The surface this nanobody covers is mostly helical, a patch where leucine, methionine and phenylalanine side chains lie among charged ones. It belongs to an Enterococcus protein containing an Fe-containing alcohol dehydrogenase-like C-terminal domain.

The target sequence: MKSSLSQSPKKEHYLGKTFIIEQNNTAKERFLSNNIEFILHLATIYLVKEEQTTVTDRLIEALIRDLMDTTLKVSIDQINQLEPTSILNTISHPDYSWNAMNLQDYSSLQKMSSELSYSFNISKTAALSIVWPNWARMVYCKHVERFVLFAKNILSVDSQRGDKEAALMGIHEVEAFFQTLHLPTTLEDLGITSTDTAFDDLAKKNTNSDIYTLLKYL

The starting nanobody: QVQLVESGGGMVQPGGSLRLSCAASGFTFKRYIMSWVRRAPGKGPEWVSDIWNNGIEIWYADSVKGRFTISRDNAKNTLYLQMNSLKPEDTALYYCARLGSKFLGETYHWGQGTQVTVSS

All structures and binding changes here are computed predictions, not observations. Residues are numbered sequentially along each chain, not by an antibody scheme.

At the start, the binder's CDR3 loop sets Phe103 against target Met68, Leu72, Leu155, Glu173, Ala176 and Phe177. In CDR2, Trp52, Glu57 and Trp59 gather around target Leu168, while CDR1's Lys30 and Arg31 form salt bridges with target Glu188 and Asp189. This design is the first running best.

Is the Ser101Lys/Phe103Leu candidate an improvement over the running best? No, it is a predicted step backward. In CDR3, Ser101 hydrogen-bonds to target Glu173 and Phe103 occupies a largely hydrophobic pocket. The candidate cannot be placed reliably on the target, so there are no new contacts to explain the result, and neither substitution can be blamed alone.

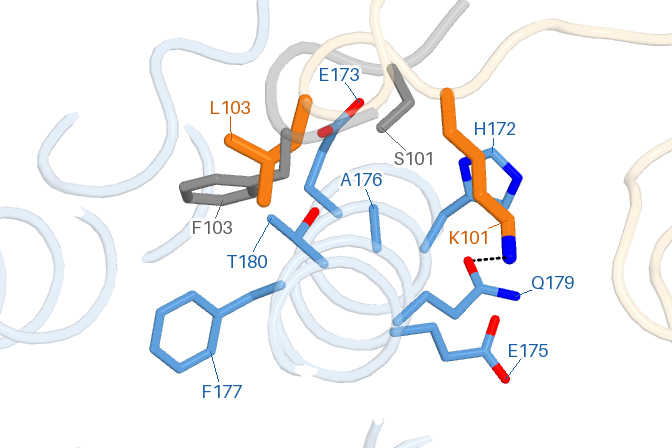
Ser101Lys/Phe103Leu, with old side chains in gray, new ones in orange, and target residues including Glu173, Ala176 and Phe177 in blue. Dashes in these pictures mark polar contacts in a single prediction; the discussion ignores those that don't recur across predictions.

Does Leu104His tend to improve or spoil binding? It seems to do neither in the model. Histidine keeps this CDR3 position's contact with target Ala176 and adds a hydrogen bond to target Gln179. That bond may be worth little more than the bonds to water it replaces.

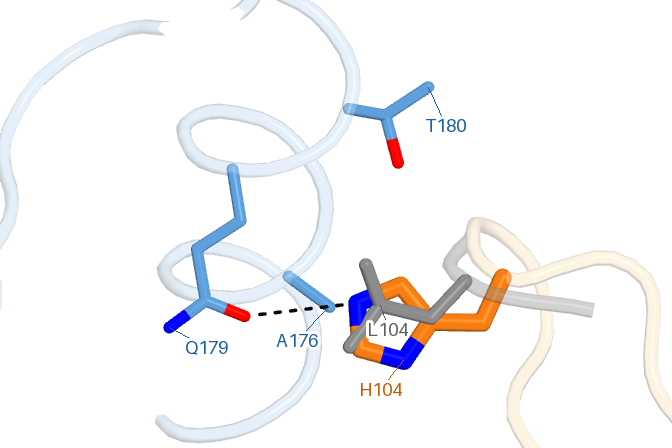
Leu104His beside target Ala176, Gln179 and Thr180.

Does the Phe103Arg candidate hold the target more tightly? Seemingly not; its predicted grip loosens. No dependable binding arrangement emerges, so the reason is an inference: a charged, flexible arginine is probably a poor substitute for a flat ring among greasy side chains.

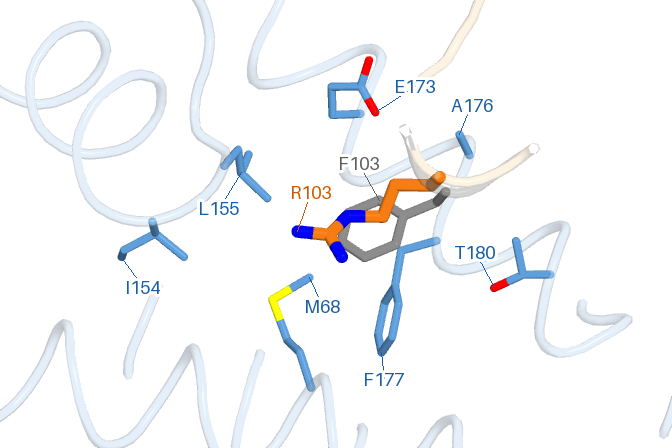
Phe103Arg with target Met68, Leu155, Ala176 and Phe177.

Is binding lost with Tyr32Thr/Phe103Lys? No, it is predicted to be preserved. Position 32, in CDR1, makes no lasting contact either way. Binder Lys103 still lies against target Ala176 and Phe177 but gives up Met68, Leu72 and Leu155. New contacts may compensate, including binder Leu99 with target Met169 and binder Leu104 with target Thr180. The substitutions' effects cannot be separated, and neither is carried forward.

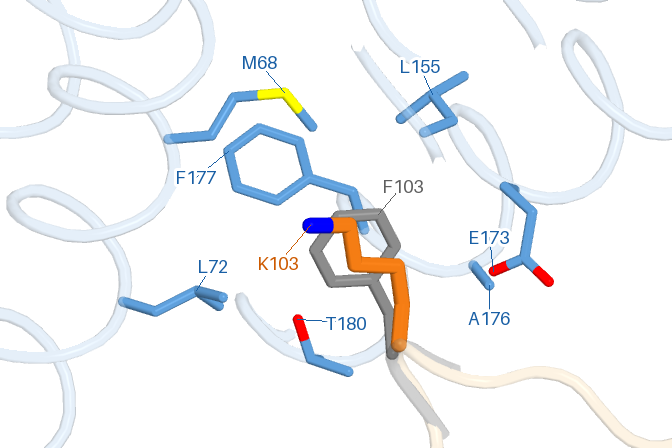
Phe103Lys with target Met68, Leu72, Ala176 and Phe177.

Is it fair to say that Glu57Leu outperforms the running best? No, predicted performance is on par. This CDR2 position trades a hydrogen bond to target Tyr140 and contact with Leu168 for contact with target Tyr217. The binder shifts, losing the salt bridge from its Asp50 to target Arg161 while finding other contacts, and the changes appear to cancel.

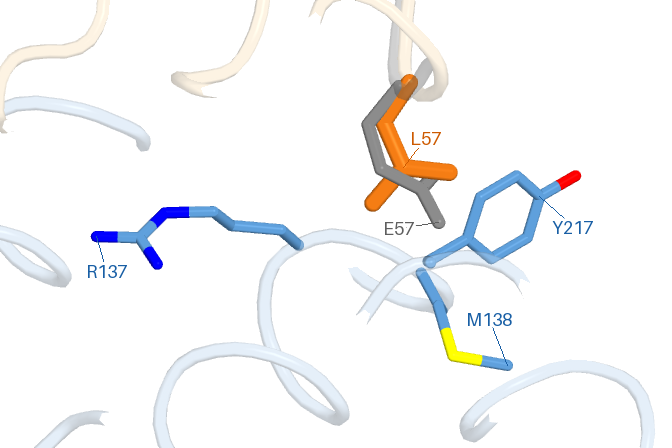
Glu57Leu near target Arg137, Met138 and Tyr217, with the old binder laid onto the new pose.

Does the Trp52Val/Asn53Pro candidate bind less well than the running best? No, it is predicted to bind better. In CDR2, the small valine still reaches target Leu168, while position 53 has no stable contact before or after. Nearby, binder Glu57 gains a salt bridge to target Lys164. Removing bulk may let the loop settle, and proline may stiffen it, but neither gets the credit alone. Both enter the running best.

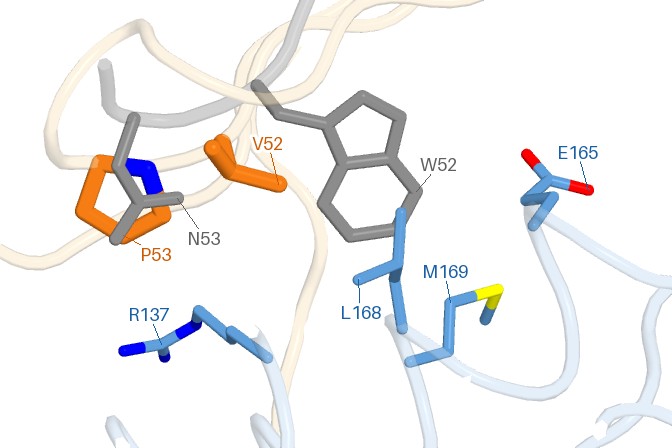
Trp52Val/Asn53Pro with target Arg137, Glu165, Leu168 and Met169.

Is Leu104Glu an improvement over this new running best? No, the model makes it a step backward. Leucine rests on target Ala176 and Thr180, whereas glutamate finds no steady partner, and the backbone hydrogen bond from binder Phe103 to target Thr180 disappears. Since histidine is tolerated here, negative charge is a likelier problem than polarity.

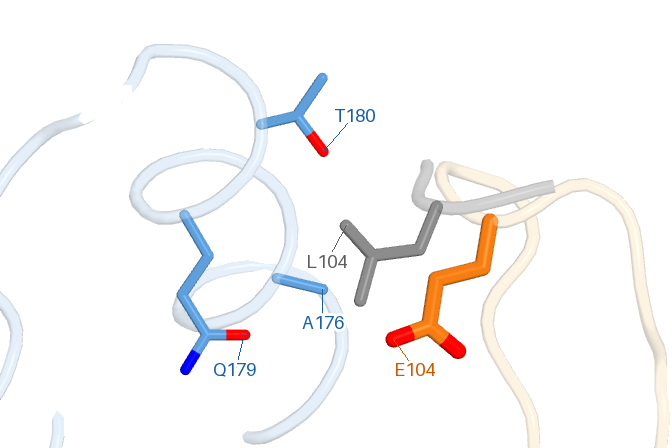
Leu104Glu beside target Ala176, Gln179 and Thr180.

Does Phe103Leu on its own tend to improve or spoil binding? It tends to spoil predicted binding. Leucine touches target Phe177 and makes a backbone hydrogen bond to target Glu173, but misses the rest of the pocket. Being hydrophobic is apparently not enough without the ring's reach.

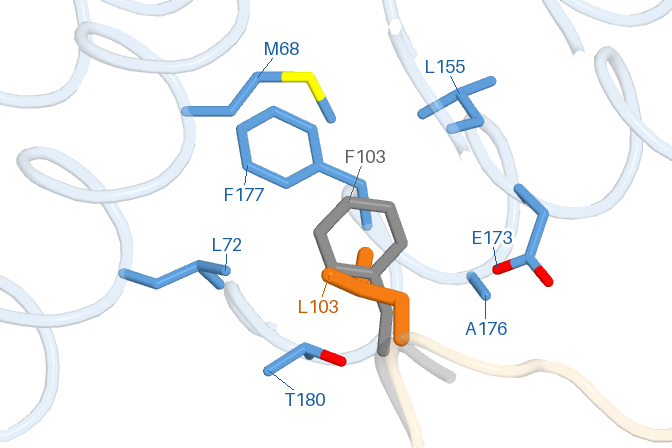
Phe103Leu with target Met68, Leu72, Leu155, Glu173 and Phe177.

Does the Tyr32Lys/Ile58Glu candidate hold on more tightly? Seemingly not; its modelled grip stays similar. Tyr32 in CDR1 only grazes target His172, as Ile58 in CDR2 does target Lys164, and neither replacement makes a lasting contact. These peripheral positions seem able to carry charges, probably because they stay in water.

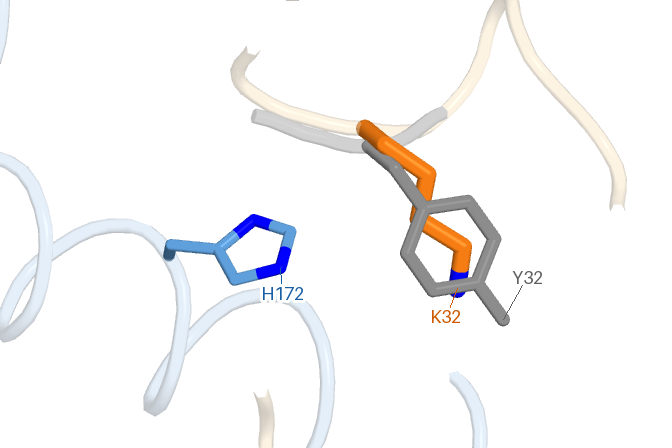
Tyr32Lys near target His172.

Is binding lost with Trp59Ile? No, the predicted gain is large. Isoleucine keeps this CDR2 position's contacts with target Glu165 and Leu168 and adds Lys164. Binder Val52 now reaches target Arg137, and binder Asn54 hydrogen-bonds to target Asn134, although binder Glu57 loses its salt bridge. A compact, branched side chain may let CDR2 fit the helix more closely. The substitution joins the running best.

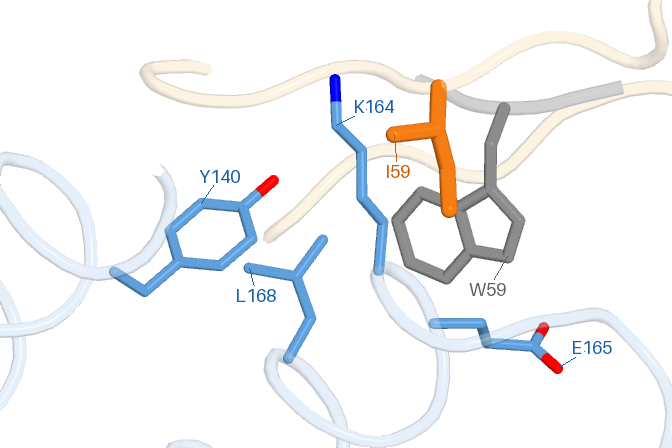
Trp59Ile with target Tyr140, Lys164, Glu165 and Leu168.

Is it fair to say that Val52Phe outperforms the running best? Yes, it is predicted to do so. Valine touches target Arg137 and Leu168, while phenylalanine spans Leu168, Met169 and His172, and binder Pro53 now meets that histidine too. The ring's broad nonpolar face plausibly outweighs the loss of polar contacts made by binder Lys30 and Asn54. Phe52 is carried forward.

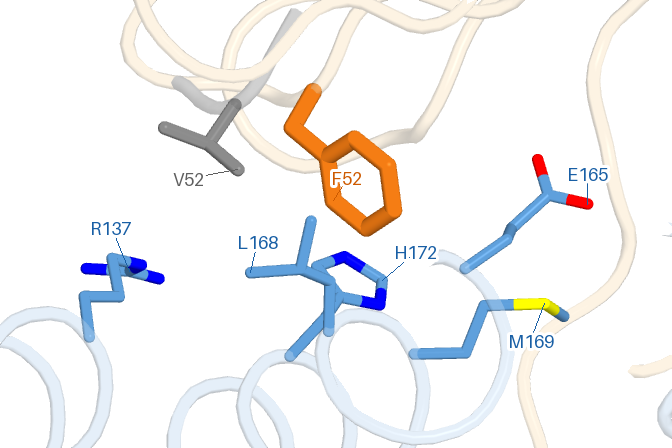
Val52Phe with target Arg137, Leu168, Met169 and His172.

Does the Phe52Tyr candidate bind less well than the running best? Yes, far less well in the prediction. Tyrosine keeps target Leu168 but loses Met169 and His172, and renewed salt bridges from binder Lys30 and Arg31 do not rescue it. The added hydroxyl may lack room or a hydrogen-bond partner, displacing the ring.

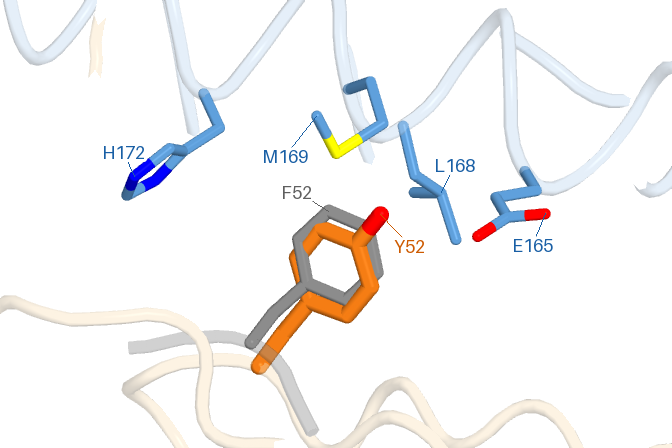
Phe52Tyr with target Glu165, Leu168, Met169 and His172.

Is Leu104Gln an improvement over the running best? No, it is computed to be on par. Glutamine rests on target Ala176 just as leucine does, consistent with this position accepting neutral polar side chains. Leucine stays.

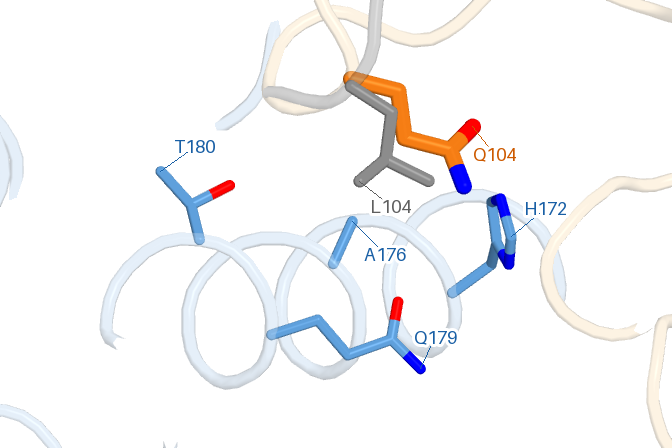
Leu104Gln beside target His172, Ala176, Gln179 and Thr180.

Does Phe103Lys/Leu104Tyr tend to improve or spoil binding? It is predicted to spoil it badly. Binder Tyr104 takes over much of the pocket, touching target Met68, Leu72, Ala176 and Phe177, and leaves binder Lys103 with only target Leu155. The binder shifts, and its Phe52 comes away from target Met169 and His172. Because Lys103 is tolerated in an earlier pairing, the damage may come from this rearrangement rather than from lysine alone.

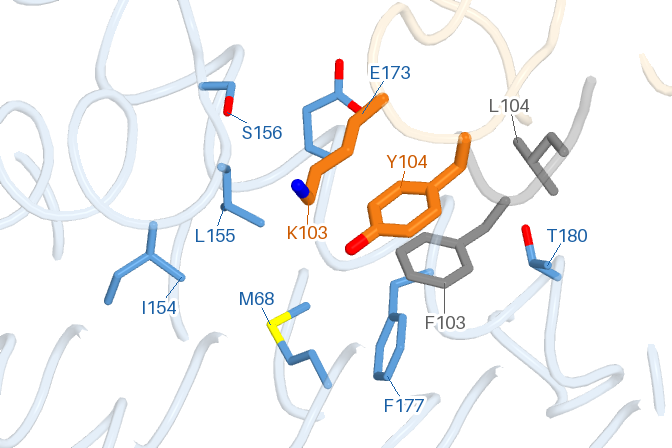
Phe103Lys/Leu104Tyr near target Met68, Leu155 and Phe177, with the old binder laid onto the new pose.

Does the Ile56Val candidate hold the target more tightly? Seemingly not; its expected grip stays similar. Either side chain at this CDR2 position merely brushes target Tyr217, so trimming a carbon presumably changes little. The running best keeps isoleucine.

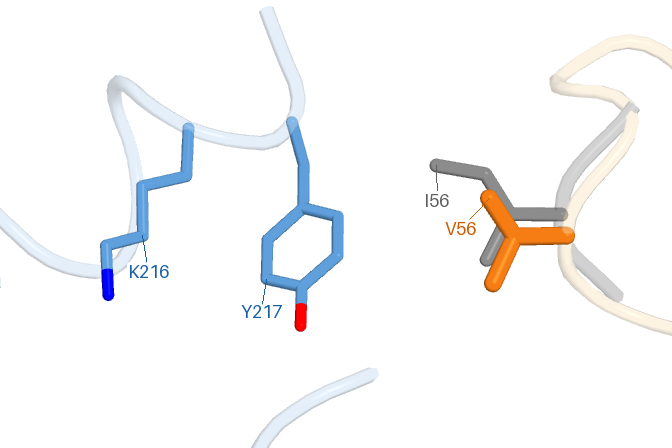
Ile56Val near target Lys216 and Tyr217.

The best design overall carries Trp52Phe/Asn53Pro/Trp59Ile. It is predicted to bind far better than the start, with a confidently modelled interface.

Its sequence: QVQLVESGGGMVQPGGSLRLSCAASGFTFKRYIMSWVRRAPGKGPEWVSDIFPNGIEIIYADSVKGRFTISRDNAKNTLYLQMNSLKPEDTALYYCARLGSKFLGETYHWGQGTQVTVSS

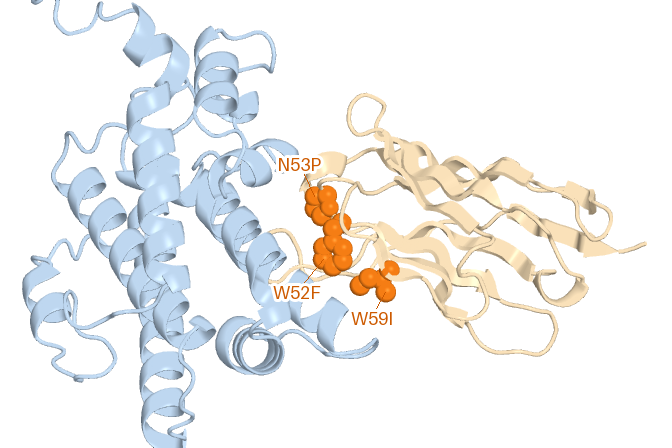
The whole final complex, with the target in pale blue, the binder in pale orange, and the Trp52Phe/Asn53Pro/Trp59Ile side chains as orange spheres.

The predictions favor a binder that fits two nonpolar areas of this target at once. In CDR3, Phe103 fills the pocket lined by target Met68, Leu72, Leu155 and Phe177, while binder Ser101 and the Lys102 backbone hydrogen-bond to target Glu173. In CDR2, the favored side chains are phenylalanine at 52, across target Leu168, Met169 and His172, and a compact isoleucine at 59, against target Glu165. Binder Pro53 accompanies them, though its own contribution is untested. Binder positions 32, 56, 57 and 58 look more forgiving, and 104 accepts leucine, histidine or glutamine.

The predictions argue against tyrosine at 52, a bulky tryptophan at 59 and a negative charge at 104. They also favor leaving Phe103 in place, since candidates that replace it break even at best and usually fall behind.